# A nanobody on the helical face of a WXG100 protein

The nanobody covered two helical stretches of its target, a WXG100 family type VII secretion protein from Lachnospiraceae. This surface was largely polar and charged, with a few exposed hydrophobic side chains.

Target sequence: MMMDVHLKVTPEELKVKAEQVNGHLSALRQRFQSMEQSVNRSASYWQGEAGDMHRRDYQERKEGIGEIFRRLSEQVSDLQAIAANYQESERQVSEFLGDLPSDVIL

Starting nanobody: QVQLVESGGGLVQAGGSLRLSCAASGSLSSFYDAGWYRQAPGKERELVAAINRSGRLTYYADSVKGRFTISRDNAKNTVYLQMNSLKPEDTAVYYCAALRNGLFPDYWGQGTQVTVSS

Backbone model:
């Protein structure tokens, strides 16, 4: 019954949602950069095997963090593109077919 | 083997504009994410703006929002930073970087000096 359940989202609502998520993504970017700066600064006051291990552990975790960020960023970018294309497509289809319901599925 | 070459820096009066360019060569192409960083004397390098590989997703530091615009021309493998309404506090060496996963710089350019006089 997924075909009978429609998520009705206007292009304007989709744009607002994309901006909202992009704002969260920007905040995450700043937090990751602050964390990396803090880890990098630790080399000047936390030396020795434990400090080296802490920094190495961070480097290993960066790959997972980066992949999560990449996936979220691409999803936000795709939402922005879908919103822009949907707004233009809805206009063209409504003009061509007259009474076409406006549906956007997320 | 990747090289990033910045250009467009210089001396400009407050309120003026500059456009920085970052040309990529080697194995990088239109499929990399990019960022502009800056480092003022005595400060840590900070991210100023970033752009994903398609050019659709951008980020700006709060200090430059509304004044700086990052863009890219993938046919030329070049990323730009348009800097308008420049202030003395924008004085720094500006670096472009190729961003792994859109977040972590893997490659850096050599930097270009921007000096804004009052």
């Amino acid at each position: 019954m997924m075909m009978d359940v429609h998520l009705k989202v206007t292009p304007e609502e989709l744009k607002v949602k994309a901006e909202q998520v992009n704002g969260h993504l920007s905040a995450l970017r700043q937090r990751f950069q602050s964390m990396e700066q803090s880890v990098n600064r630790s080399a000047s006051y936390w030396q020795g095997e434990a400090g080296d291990m802490h920094r190495r552990d961070y480097q290993e975790r960066k790959e997972g963090i980066g992949e999560i960020f990449r996936r979220l960023s691409e999803q936000v970018s795709d939402l922005q593109a879908i919103a822009a294309n949907y707004q233009e497509s809805e206009r063209q289809v409504s003009e061509f077919l007259g009474d076409l319901p406006s549906d956007v599925i997320l | 083997q990747v090289q990033l070459v910045e250009s467009g820096g210089g001396l400009v009066q407050a309120g003026g504009s500059l456009r920085l360019s970052c040309a990529a060569s080697g194995s990088l192409s239109s499929f990399y994410d990019a960022g502009w960083y800056r480092q003022a004397p005595g400060k840590e390098r900070e991210l100023v703006a970033a752009i994903n590989r398609s050019g659709r997703l951008t980020y700006y530091a709060d200090s430059v929002k509304g004044r700086f615009t990052i863009s890219r021309d993938n046919a030329k493998n070049t990323v730009y930073l348009q800097m308008n309404s420049l202030k003395p506090e924008d004085t720094a060496v500006y670096y472009c970087a190729a961003l792994r996963n859109g977040l972590f710089p893997d490659y850096w350019g050599q930097g270009t000096q921007v000096t804004v006089s009052s």

The binder's CDR3 lay against target Phe32, Ile65 and Phe69, while CDR2 stretched from target Gln30 to Ala81. Numbering is sequential along each chain rather than by an antibody scheme.

All structures and changes in binding came from calculation, and none was measured. Each mutant was made from and compared with the reference, the best design up to that point.

## Gly102Gln and Phe104Trp

The first mutant put glutamine in place of Gly102, whose backbone hydrogen-bonded to target Arg29, and tryptophan in place of Phe104, which touched target Glu36, Lys62, Ile65 and Gly66. Predicted affinity decreased sharply. No reliable pose emerged, so contacts could not explain the loss.

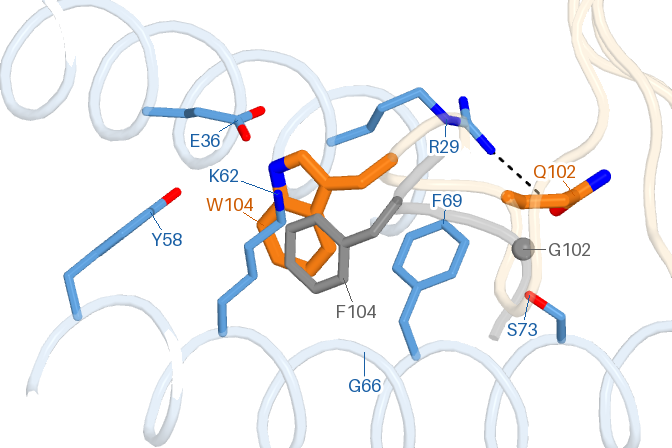
Gly102Gln and Phe104Trp, with old side chains gray, new ones orange, and target residues including Arg29, Lys62 and Phe69 blue. Only one of the repeated predictions is pictured each time, with dashes for its possible hydrogen bonds; the text follows the consensus of the predictions, so the two can differ.

## Asn52Asp and Arg56Phe

In CDR2, aspartate went in place of Asn52 and phenylalanine in place of Arg56. Both originals hydrogen-bonded to target Ser77, and the arginine also touched Ala81. Predicted affinity was essentially unchanged, and the reference stood. Asp52 kept its bond, while Phe56 packed against target Gln80 and Ala81, perhaps compensating for the arginine's lost bond.

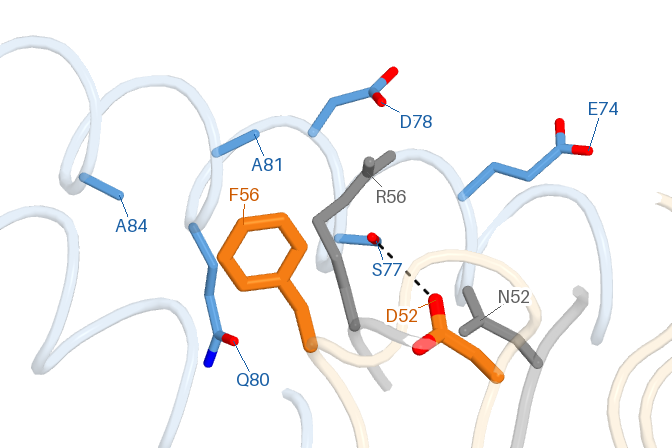
Asn52Asp and Arg56Phe beside target Ser77, Gln80 and Ala81.

## Tyr59Lys and Phe104Asn

Binder Tyr59 rested on target Ser26 and Arg29 and hydrogen-bonded to Gln30. Lysine in its place, with asparagine in place of Phe104 by target Ile65, was strongly disfavored by the calculation. The binder could not be placed confidently, plausibly because two aromatic packing surfaces were gone.

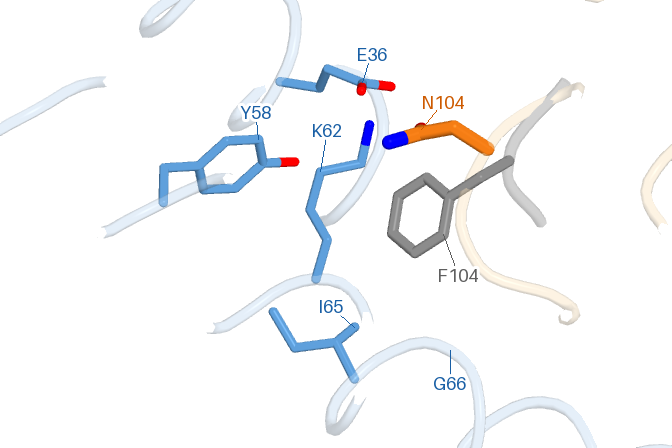
Phe104Asn laid onto the reference pose, near target Lys62 and Ile65.

## Asn101Phe and Leu103Ala

CDR3 received phenylalanine in place of Asn101, which touched target Gly66, and alanine in place of Leu103, which met target Arg29, Phe32 and Phe69. Predicted affinity fell steeply, and the pose was uncertain. Alanine may have been too short to cover the target's two rings.

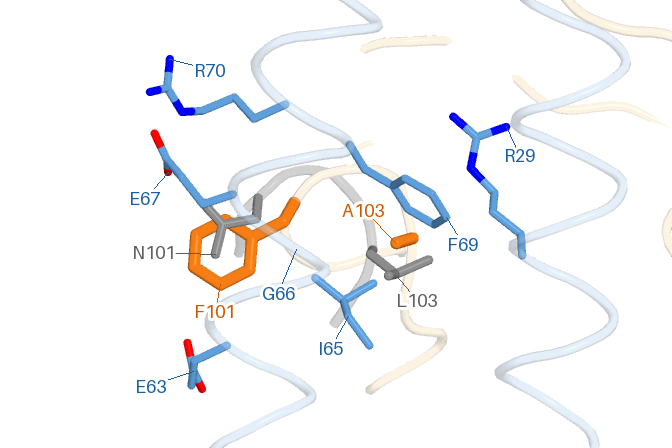
Asn101Phe and Leu103Ala with target Arg29, Gly66 and Phe69.

## Arg53Ala and Arg56Pro

This mutant had alanine in place of Arg53, which only grazed target Arg70 and Glu74, and proline in place of Arg56, a partner of target Ser77. The calculation disfavored it. No dependable pose resulted, though proline could have strained CDR2.

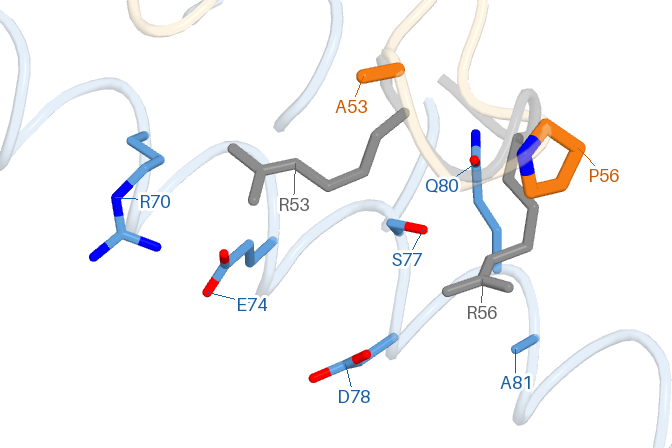
Arg53Ala and Arg56Pro near target Arg70, Glu74 and Ser77.

## Tyr59Lys and Phe104Ile

Lysine in place of Tyr59, the partner of target Gln30, now accompanied isoleucine in place of Phe104, by target Ile65. Predicted affinity decreased greatly, with no convincing pose. Keeping position 104 hydrophobic was apparently not enough when both rings were removed.

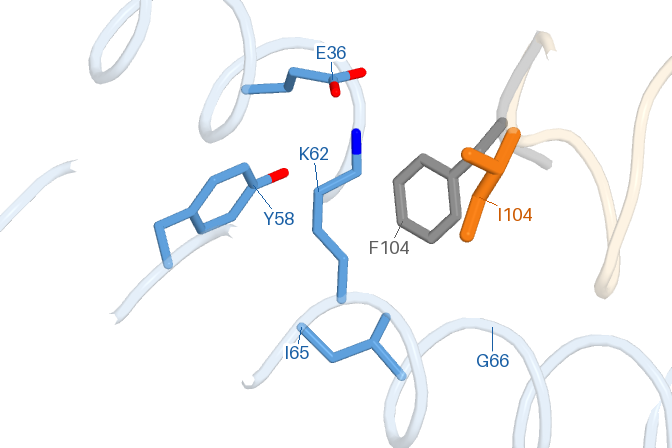
Phe104Ile overlaid on the reference pose, beside target Glu36 and Ile65.

## Arg56Phe and Asn101His

Phenylalanine went in place of Arg56, which contacted target Ser77 and Ala81, and histidine in place of Asn101, which touched target Gly66. Predicted affinity increased, and this mutant became the reference.

Phe56 lay against target Gln80 and Ala81, while His101 stayed on Gly66 and added a hydrogen bond to target Glu63. Binder Leu57 gained target Leu25, although Leu103 lost target Arg29 and Phe104 lost target Ile65. Since Phe56 had brought no gain alongside Asp52, the histidine's bond seemed the likelier cause, but neither substitution was tested alone.

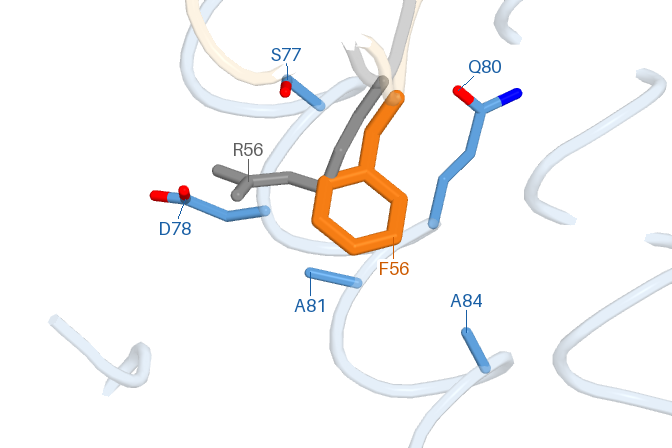
Arg56Phe with target Gln80, Ala81 and Ala84.

## Phe56Leu and Leu103Glu

The new reference received leucine in place of Phe56, on target Gln80 and Ala81, and glutamate in place of Leu103, on target Phe32 and Phe69. The pair was heavily disfavored by the calculation and gave no trustworthy pose. Burying a carboxylate against two phenyl rings would probably be costly.

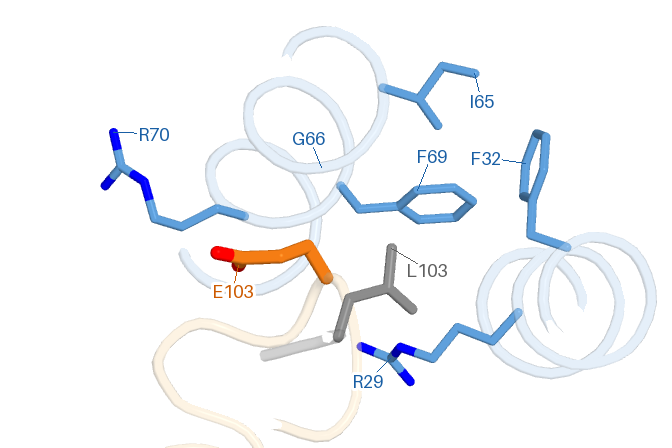
Leu103Glu beside target Phe32 and Phe69.

## Tyr59Phe and Gly102Met

Phenylalanine in place of Tyr59, which bonded to target Gln30, came with methionine in place of Gly102, which bonded to target Arg29. A large decrease in predicted affinity followed.

Met102 kept the backbone bond and reached target Phe69. Phe59 still lay on target Ser26 and Arg29 but lost Gln30, and among other shifts, binder Leu47 left target Gln33. The missing tyrosine hydroxyl was a plausible cause, though methionine could have contributed.

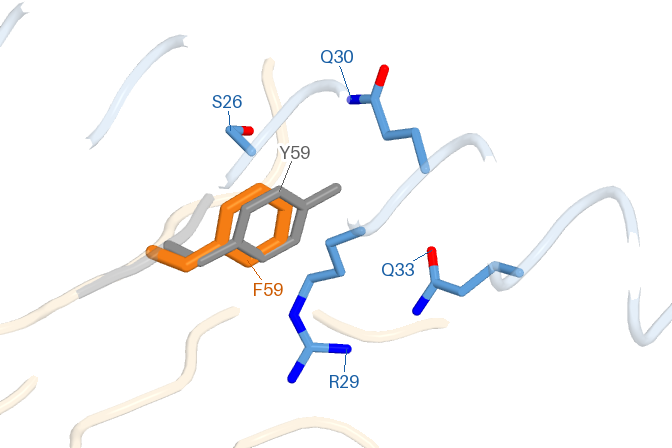
Tyr59Phe with target Ser26, Arg29 and Gln30.

## His101Lys and Phe104Tyr

Here lysine stood in place of His101, the partner of target Glu63, and tyrosine in place of Phe104, which now touched only target Lys62. The calculation strongly disfavored this mutant. Lysine might have paired with the glutamate, but the pose was too uncertain to show this or explain the loss.

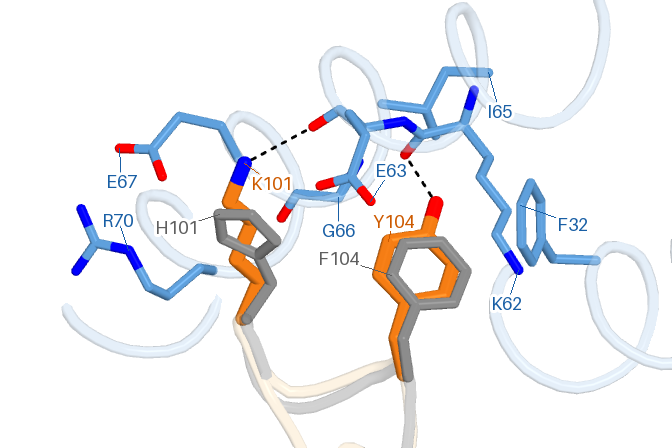
His101Lys and Phe104Tyr near target Lys62 and Glu63.

## Asn52Met and Leu57Tyr

CDR2 took methionine in place of Asn52, bonded to target Ser77, and tyrosine in place of Leu57, nestled against target Leu25, Ser73 and Val76. Predicted affinity dropped far below the reference. The pose was unresolved, possibly reflecting a lost hydrogen bond or crowding by the ring.

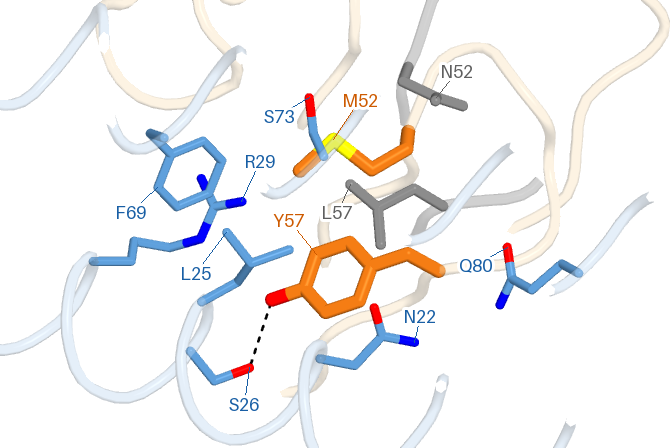
Asn52Met and Leu57Tyr with target Leu25 and Ser73.

## Ser54Phe and Tyr59Trp

Binder Ser54 and Tyr59 hydrogen-bonded to target Ser77 and Gln30, respectively. With phenylalanine in place of Ser54 and tryptophan in place of Tyr59, predicted affinity decreased sharply. Phe54 merely brushed Ser77, and Trp59 retained only target Ser26 and Arg29. Extra CDR3 packing apparently could not repay the two lost bonds.

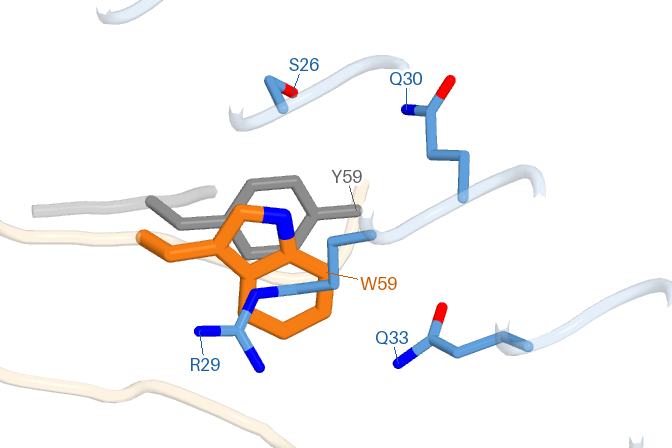
Tyr59Trp beside target Ser26, Arg29 and Gln30.

## Ser30Arg and His101Asn

Arginine went in place of binder Ser30, which had no stable target contact, and asparagine in place of His101, on target Glu63 and Gly66. Predicted affinity decreased. Arg30 found no steady partner either, while Asn101 kept only Gly66, and binder Arg100 lost its salt bridge to Glu63. This suggested that engaging the glutamate mattered.

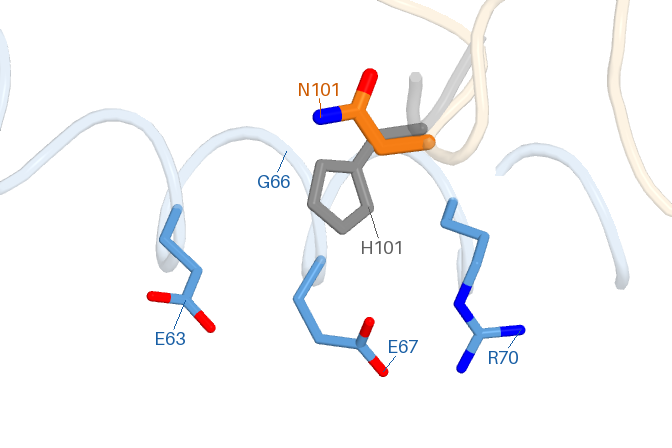
His101Asn with target Glu63 and Gly66.

## Leu57His and Leu103Met

Histidine in place of Leu57, on target Leu25, Ser73 and Val76, was paired with methionine in place of Leu103, on target Phe32 and Phe69. The calculation heavily disfavored them and found no reliable pose. Leucine's branched, nonpolar shape may have suited either site better.

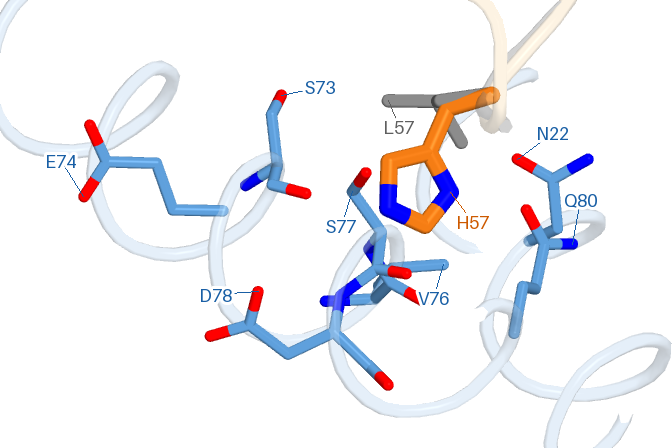
Leu57His laid onto the reference pose, near target Ser73 and Val76.

## Leu57Phe and Tyr59Leu

This mutant carried phenylalanine in place of Leu57, beside target Val76, and leucine in place of Tyr59, bonded to target Gln30. Predicted affinity fell greatly, leaving the binder's position in doubt. Leucine had no hydroxyl to offer, and a ring at 57 may have fitted poorly.

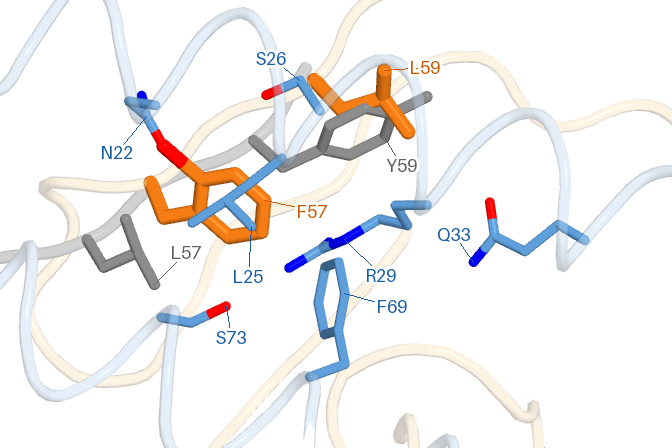
Leu57Phe and Tyr59Leu with target Leu25, Ser26 and Arg29.

## Gly102Tyr and Phe104Leu

CDR3 took tyrosine in place of Gly102, bonded to target Arg29, and leucine in place of Phe104, against target Lys62. The combination was strongly disfavored by the calculation. Without a credible pose, added bulk at 102 and a lost ring at 104 both remained possible causes.

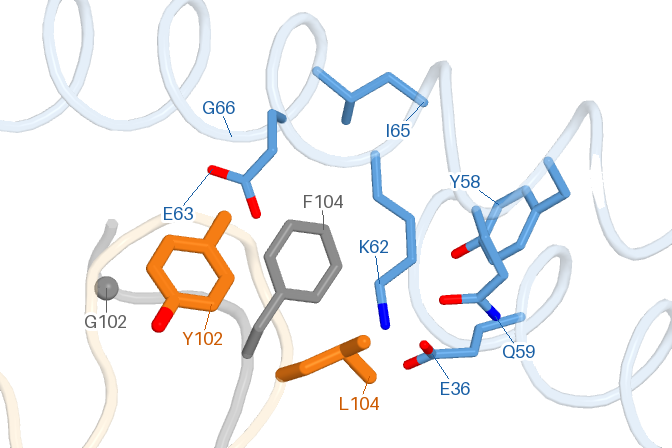
Gly102Tyr and Phe104Leu overlaid on the reference pose, near target Lys62 and Ile65.

## Gly102Gln and Phe104Trp, with Phe56 and His101

Glutamine in place of Gly102 and tryptophan in place of Phe104 recurred, now where the old residues touched just target Arg29 and Lys62, respectively. The calculation favored this mutant, which became the reference.

Gln102 preserved the backbone bond to Arg29 and packed against target Phe69 and Ser73. Trp104 covered target Glu36, Lys62 and Ile65 and hydrogen-bonded to the Lys62 backbone, presumably through its indole NH. The same pair had sharply lowered predicted affinity in the starting design, so Phe56, His101 or both may have seated the loop to accommodate it.

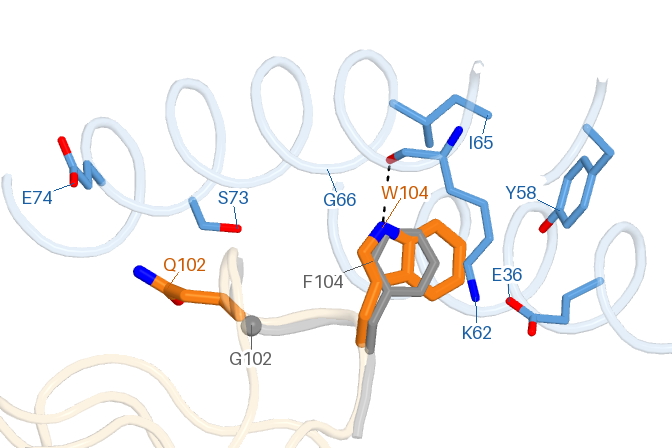
Gly102Gln and Phe104Trp with target Glu36, Lys62, Ile65 and Ser73.

## The design with Phe56, His101, Gln102 and Trp104

The best design overall carried these four substitutions: QVQLVESGGGLVQAGGSLRLSCAASGSLSSFYDAGWYRQAPGKERELVAAINRSGFLTYYADSVKGRFTISRDNAKNTVYLQMNSLKPEDTAVYYCAALRHQLWPDYWGQGTQVTVSS

Its predicted affinity was far above that of the start, and its interface was modelled with moderate confidence.

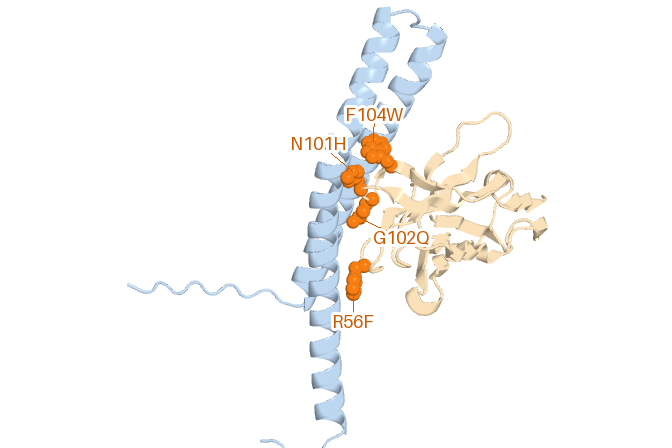
The final complex, with the target pale blue, the binder pale orange and the substituted side chains as orange spheres.

In CDR3, the predictions favored histidine at 101 for target Glu63, glutamine at 102 by target Phe69, leucine at 103 on target Phe32 and Phe69, and tryptophan at 104 along target Lys62 and Ile65. In CDR2, they favored small hydrogen-bonding residues at 52 and 54 for target Ser77, leucine at 57 against target Leu25 and Val76, and tyrosine at 59 for target Gln30, with phenylalanine accommodated at 56. Binder Glu44 and Arg100 supplied salt bridges to target Arg41 and Glu63.

The predictions went against mutants that replaced Tyr59 or Leu103, put a ring at 57, or carried proline at 56. Because substitutions came in pairs, these preferences remain inferences, and Gln102 with Trp104 was favored only once Phe56 and His101 were present.